# A helical minibinder on Helicobacter RimM

The binder covered a largely hydrophobic patch of strands on Helicobacter ribosome maturation factor RimM, bordered by loops and a helix near the end of the chain. All structures and binding outcomes here were computed, not measured.

Target sequence: MKQSPLLLVAKVGRLVGVGGALKLHIMSDFPSIFTPHAVFHTKTSLGDLRVHTFNEQRGLITFCGFQSRESAARLVNCELYATLEESRAICTEGEFLWQDIIGTKVFDKQTHNEQECSGQVALLELGEVKDIERIGEIDYLLVATDSKLRAQGLPKQFFVPYIAHFVSSLSPQGIFTHNALSLLEQS

Starting binder: QEEERKMRIIRTALKVYLKNLIEERKKKGKEAKKEDIFKLVERSLSKEVIRSMKENGIDPYEFLEKLYQ

Folding the sequences together gives this model.
């Protein structure tokens, strides 16, 4: 498995801003492989680099341990390598297959303020994902409303935009949201 | 009408999102100025996303102004 040749997947460009962000020139057929914690080989004394963040729309990347302009300057013009198998594994791990999300339950955090005495966060089951629709540059989860909520007169389905404000975590094991009940009530 | 359906989806999401940002700022005892809310929107969404919304007929700046009328 790890005996395949290393392929050039990106070249690190110039610094942008003050937080160690660097322009990334992607050369891989799998542009989604630059996910947080993904590791790439440099073939230099720098060794391997681990992704901290990647803003795909701006093409800007930061690396763990290189989050200042001074430290990140060492990475300018650095070439990143991975085998095809490594690239494929990262893409699968770091990019949800939408078919894996369909059928997953959605739980909304019911927090009114930070004055909760127990520290428990009440979860309300909103429903189950039926489909995902991309409109513009945002993916929207189509959620079939839970039967108990439908019995209260709420709509039978509604959309949740996949942005950090609404979705705190998303996986095949569960989708946890904030303020998504308001989306259902406004649908 | 597919286009009208998509616009309704975007408008509902944007309305809830913007109202939440305004309420969160007010709960912190701060004035919820339109300009400050829009800075929060730009921080959480990229300019490309905002431009895409405009291309779909929904200007987040114009929508925010309507909430302040």
């Amino acid at each position: 498995m790890k005996q395949s040749p290393l392929l050039l997947v990106a070249k690190v460009g110039r610094l942008v801003g003050v937080g160690g962000a660097l322009k990334l020139h992607i050369m891989s057929d799998f542009p989604s492989i630059f996910t947080p914690h993904a590791v790439f080989h440099t073939k230099t004394s720098l060794g391997d680099l681990r992704v901290h963040t990647f803003n795909e729309q701006r093409g800007l990347i930061t690396f763990c341990g290189f989050q200042s302009r001074e430290s990140a300057a060492r990475l300018v013009n650095c070439e990143l390598y991975a085998t095809l198998e490594e690239s494929r594994a990262i893409c699968t791990e770091g990019e949800f297959l939408w078919q894996d999300i369909i059928g997953t339950k959605v739980f909304d955090k019911q927090t009114h303020n930070e004055q909760e005495c127990s520290g428990q966060v009440a979860l309300l089951e909103l429903g189950e994902v039926k489909d995902i629709e991309r409109i513009g540059e945002i993916d929207y989860l189509l959620v079939a409303t839970d039967s108990k909520l439908r019995a209260q007169g709420l709509p039978k389905q509604f959309f949740v935009p996949y942005i950090a404000h609404f979705v705190s975590s998303l996986s095949p094991q569960g989708i946890f949201t904030h303020n998504a009940l308001s989306l259902l009530e406004q649908s | 009408q597919e286009e009208e359906r998509k616009m309704r989806i975007i408008r509902t999401a944007l309305k809830v999102y913007l109202k939440n940002l305004i309420e969160e700022r007010k709960k912190k005892g701060k004035e919820a100025k339109k300009e400050d809310i829009f800075k929060l929107v730009e921080r959480s969404l990229s300019k490309e996303v905002i431009r895409s919304m405009k291309e779909n007929g929904i200007d987040p700046y114009e929508f925010l102004e309507k909430l302040y009328q």

The binder had 69 residues, so every residue numbered above 100 is RimM's. Its first helix ran across Ile135, Tyr140, Phe159, Pro161 and Phe166. In each round, a script made swaps in the template, the best design so far.

## The strand face and the His165 loop

Round 1 combined p.Ile10Met and p.Ala13Ile, where Ile10 had rested on Ile135 and Ala13 on Pro161. With both swaps, binding was expected to fall sharply. No reliable pose emerged; crowding was plausible, but neither swap could be singled out.

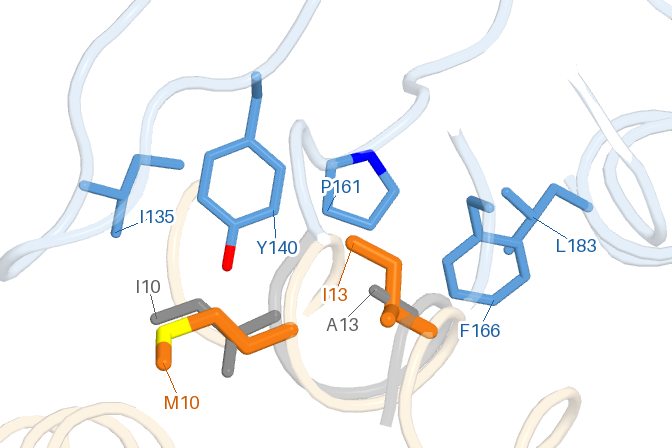
The p.Ala13Ile and p.Ile10Met swaps, old side chains gray and new orange, with target Ile135, Tyr140 and Pro161 in blue. The close-ups each come from a single predicted structure, whose polar contacts are dashed; the description keeps to bonds found in a majority of the models.

Round 2 made p.Tyr17Leu, replacing a ring that lay against His165 and Phe166. Recognition was predicted to improve, and this became the template. Leucine kept both contacts and binder Leu21 reached His165, suggesting that a smaller hydrophobe let the helix settle against the loop.

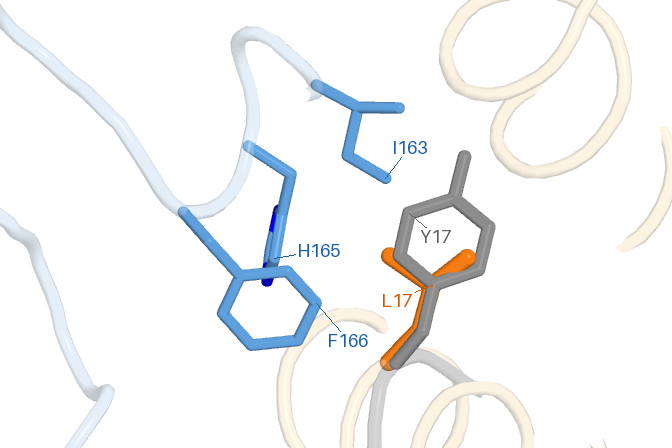
The p.Tyr17Leu swap beside target Ile163, His165 and Phe166.

Round 3 paired p.Leu17Ala, at that same contact, with p.Glu24Asp, where glutamate had grazed His165, His178 and Asn179. Modelled binding fell far short of the template's. No dependable pose remained, perhaps because alanine was too short to cover the loop, though the swaps came together.

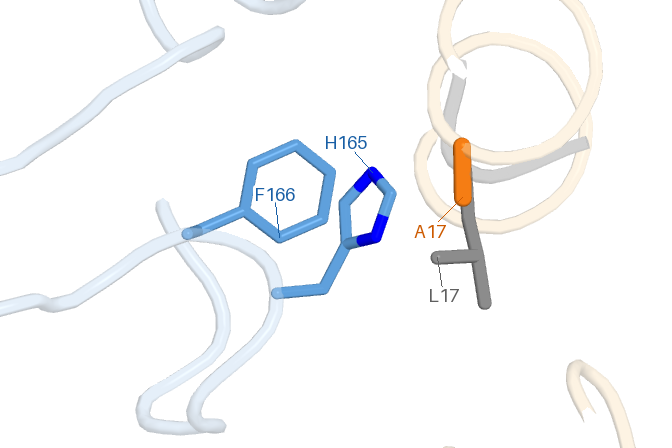
The p.Leu17Ala swap beside target His165 and Phe166.

## Around Glu133, Ile135 and Pro161

Round 4 tried p.Glu2Asn, removing a negative charge near Glu133. Predicted affinity was maintained, and the template stayed. Asparagine found no lasting partner, so repulsion at this helix tip probably mattered little.

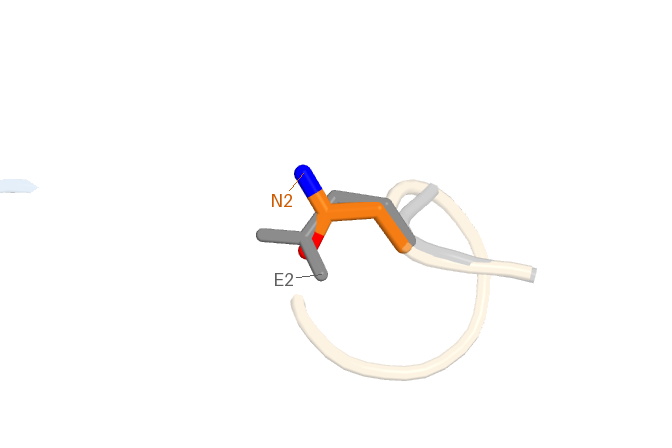
The p.Glu2Asn swap, old binder overlaid on the new pose, with no target residue near enough to draw.

Round 5 brought p.Lys6Val and p.Met53Phe; Lys6 had leaned on Ile135, while Met53 had brushed Ile138. Binding was expected to decrease. Val6 still met Ile135, Phe53 packed against Ile138 and Ser52 hydrogen-bonded to the Glu137 backbone, but Asn20 lost its packing with His165. These mixed changes offered no clear explanation.

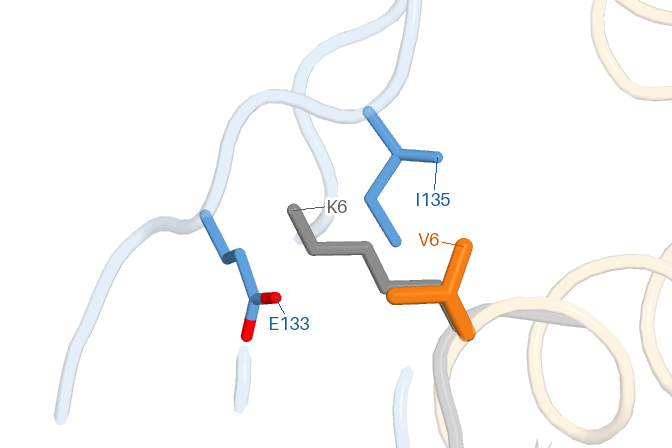
The p.Lys6Val swap beside target Glu133 and Ile135.

Round 6 joined p.Ala13Val, over Pro161, with p.Ser52Val, where serine had skimmed Gly136 and Glu137. Recognition was predicted to deteriorate severely. Val13 added Tyr140 and Glu48 met Glu137, but Val52 had no stable contact and Leu17 left Phe166. Either valine might have disturbed the seating.

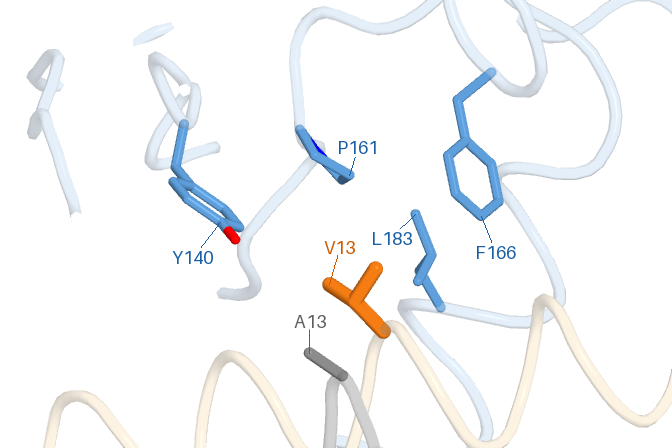
The p.Ala13Val swap among target Tyr140, Pro161 and Phe166.

## The terminal helix and the hydrophobic floor

Round 7 made p.Val16Gln and p.Lys27His. Val16 had nestled among Phe166, Ser182, Leu183 and Gln186, whereas Lys27 had hardly reached Thr111 and His112. In computed binding, the variant badly underperformed the template. It could not be placed confidently; a longer, polar side chain in valine's niche seemed the likelier cause.

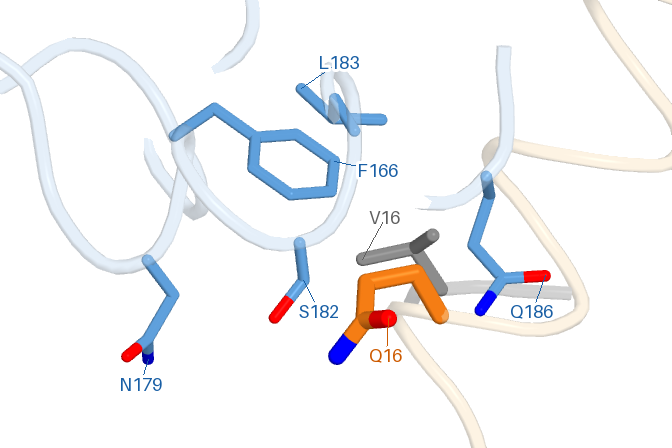
The p.Val16Gln variant overlaid on the earlier pose, beside target Phe166, Ser182, Leu183 and Gln186.

Round 8 introduced p.Leu45Asp and p.Ser52Asn. Leu45 had lightly touched Ile138 and Ile163, as Ser52 had Gly136 and Glu137. Predicted affinity dropped steeply. The pose shifted, with Asp45 hydrogen-bonding to the Ala164 backbone and Asn52 to Tyr140 and the Ile135 backbone, while Asn20 stopped packing against His165. The new bonds may not have repaid the cost of taking polar groups out of water.

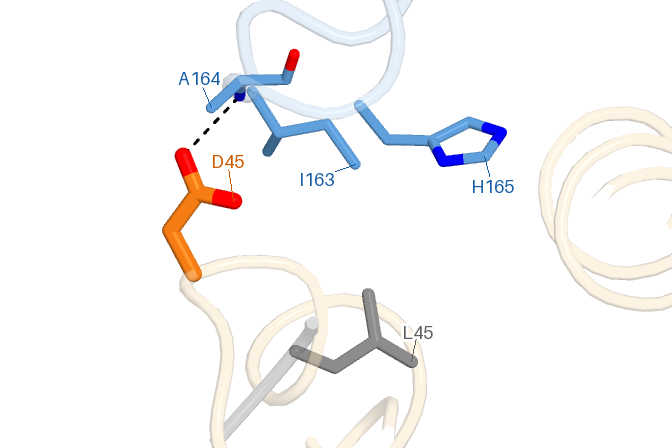
The p.Leu45Asp swap, old binder overlaid on the new pose, beside target Ile163, Ala164 and His165.

Round 9 tested p.Ile9Leu alone, where isoleucine had bridged Ile135, Tyr140 and Phe159. Binding was expected to decrease greatly. Leucine retained only Phe159, and Leu17 slipped off Phe166. The two side chains are isomers, so this site apparently depended on where the chain branched.

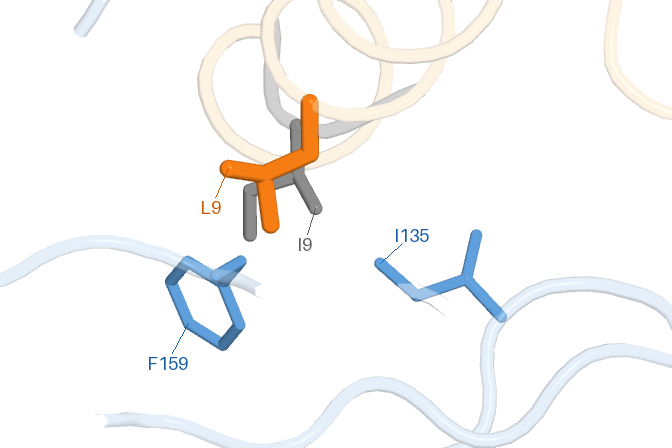
The p.Ile9Leu swap, old binder overlaid on the new pose, beside target Ile135 and Phe159.

## The central patch and the Glu137 loop

Round 10 combined p.Ala13Thr, over Pro161, with p.Glu48Lys, where glutamate had lacked a steady partner. Recognition was predicted to improve, and both swaps entered the template. Thr13 stayed on Pro161, Lys48 formed a salt bridge with Glu137, and Ser52 engaged Gly136 and the Glu137 backbone. Charge pairing was an attractive explanation, though never isolated. Leu17 lost Phe166 here too, so that loss alone hardly explained the earlier setbacks.

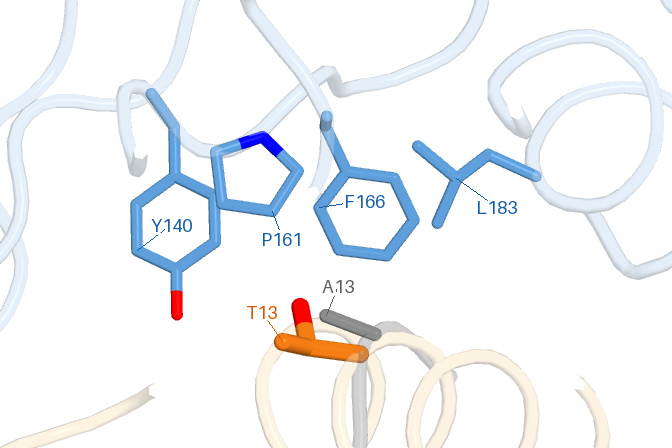
The p.Ala13Thr swap, old binder overlaid on the new pose, among target Tyr140, Pro161 and Phe166.

Round 11 put p.Val16Ser in the niche beside Phe166 and p.Val49Tyr where valine had met Glu137 and Ile138. Modelled binding lagged far behind the template's. Ser16 hydrogen-bonded to the Leu183 backbone but gave up Phe166 and Gln186; Tyr49 reached Ile163 and bonded to Tyr140. New polar contacts, including a salt bridge from Lys19 to Glu185, apparently could not offset the lost packing and a broken Lys48 bridge.

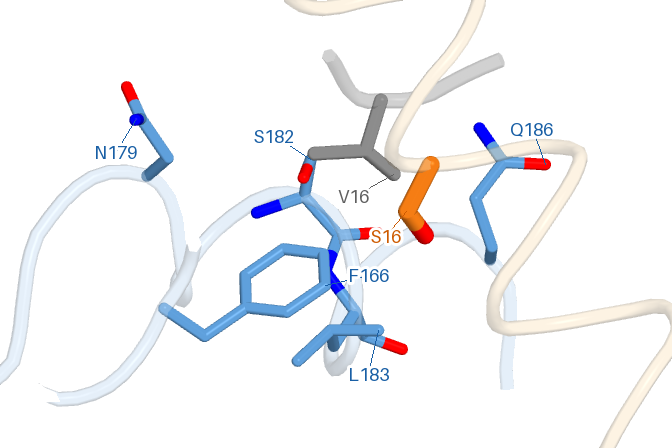
The p.Val16Ser swap among target Phe166, Ser182, Leu183 and Gln186.

Round 12 made p.Ile10Leu and p.Thr13Trp, at the contacts with Ile135 and Pro161 respectively. Predicted affinity decreased. Tryptophan spread over Ile138, Tyr140, Pro161, Ile163 and Phe166, but Leu10 lost Ile135, Leu21 lost His165 and Ser52 lost Gly136. Gains at the centre may have been outweighed by loosening around it.

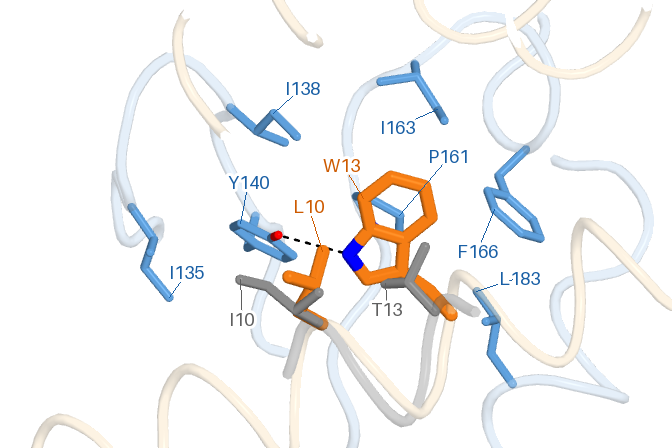
The p.Thr13Trp and p.Ile10Leu swaps among target Ile135, Ile138, Tyr140, Pro161 and Phe166.

## The His165 and Ile135 flanks

Round 13 took p.Glu24Asp by itself, at the fringe of His165 and Asn179. Binding was expected to stay level, and the template was kept. Aspartate made no persistent contact, which pointed to p.Leu17Ala as the probable trouble in round 3.

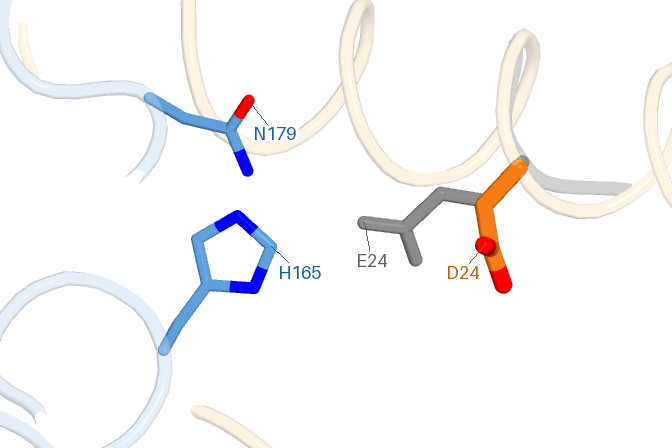
The p.Glu24Asp swap near target His165 and Asn179.

Round 14 placed p.Ile10Pro where isoleucine had covered Ile135. Recognition was predicted to deteriorate drastically. No credible pose was found; proline lacks a backbone amide hydrogen and probably disrupted the main binding helix.

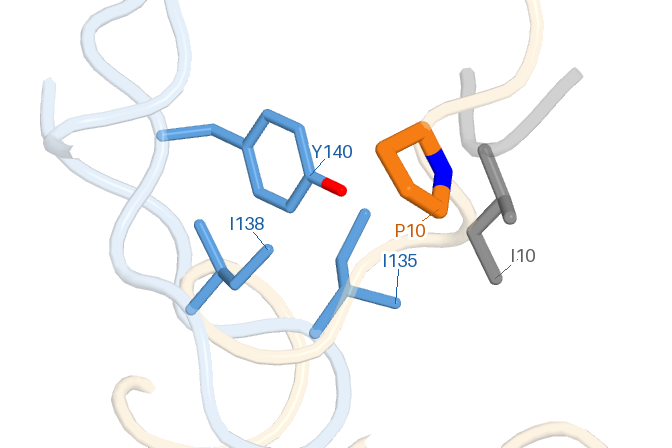
The p.Ile10Pro variant overlaid on the earlier pose, beside target Ile135, Ile138 and Tyr140.

Round 15 paired p.Asn20Ser with p.Ser44Glu. Asn20 had hydrogen-bonded to His165 and rested on Asn179, while Ser44 had just reached Ile163. Computed binding outperformed the template's, and both swaps were carried forward. Ser20 hydrogen-bonded to both His165 and Asn179, Glu44 lay against His165, and Lys15 met Gln186. Either swap, or both, may have improved the fit to this polar rim.

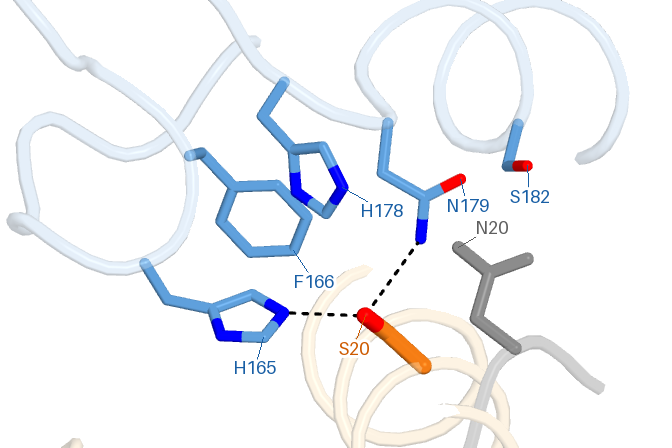
The p.Asn20Ser swap beside target His165, Phe166 and Asn179.

## The turn from Ile135 to Ile138

Round 16 tried p.Val49Ala and p.Asn56Leu; Val49 had sat on Ile138, and Asn56 had grazed Ile135 and Gly136. Predicted affinity held steady, and neither swap was adopted. Ala49 kept Ile138, Leu56 met Ile135 and Glu44 bonded to the His165 backbone, so small gains and losses perhaps cancelled.

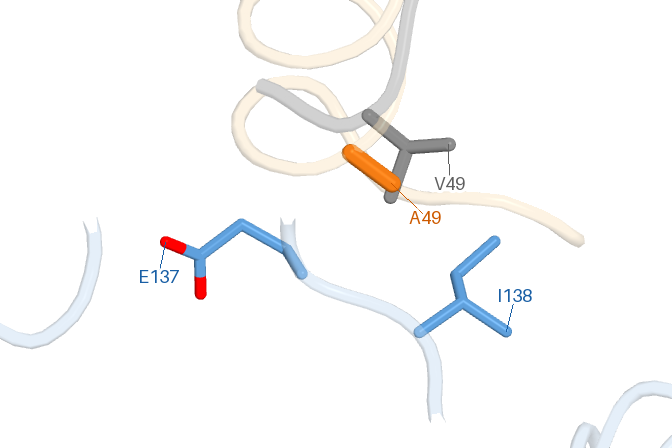
The p.Val49Ala swap beside target Glu137 and Ile138.

Round 17 combined p.Glu55Lys, at a position without a regular partner, with p.Asn56Leu, again at the edge of Ile135 and Gly136. Binding was expected to match the template's, which stayed. Lys55 remained free and Leu56 made only glancing contact, suggesting that both lay outside the working interface.

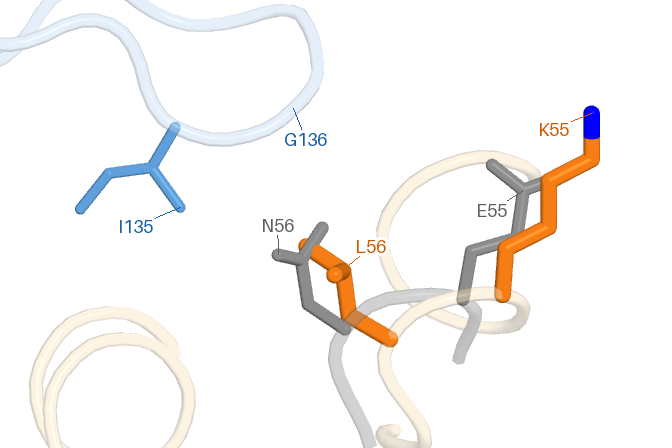
The p.Asn56Leu and p.Glu55Lys swaps near target Ile135 and Gly136.

## The whole interface

The best design came from round 15 and carried p.Ala13Thr, p.Tyr17Leu, p.Asn20Ser, p.Ser44Glu and p.Glu48Lys. Its predicted binding was far better than the starting binder's, with a confidently modelled interface.

Final binder: QEEERKMRIIRTTLKVLLKSLIEERKKKGKEAKKEDIFKLVERELSKKVIRSMKENGIDPYEFLEKLYQ

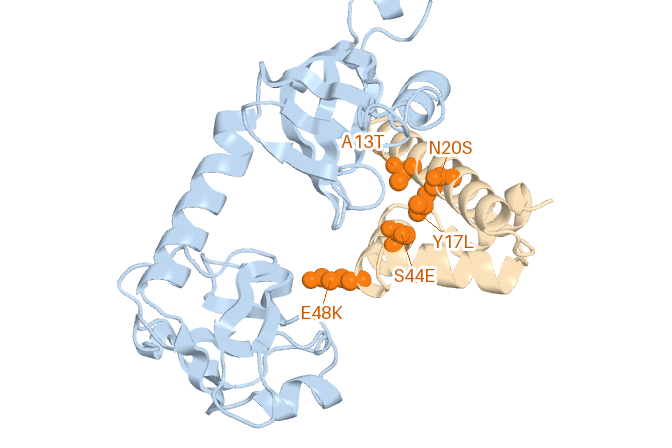
The final complex, target pale blue and binder pale orange, with side chains changed from the start as orange spheres.

The predictions favored an unbroken first helix with closely fitted aliphatic side chains: Ile9 across Ile135, Tyr140 and Phe159, Ile10 on Ile135, Val16 between Phe166 and the terminal helix, and Leu17 and Leu21 on His165. Over Pro161, they accepted alanine or threonine at position 13; variants with valine, isoleucine or tryptophan fared worse, always alongside another swap.

Around that core, they favored positive charges facing the target's acids, Arg5 at Glu133 and Lys48 at Glu137, with small hydrogen-bonding serines at 20 and 52 and Glu44 beside His165. They disfavored leucine at 9, proline at 10, and variants with polar residues at 16, alanine at 17 or aspartate at 45. Extra contacts alone did not reliably improve predicted binding.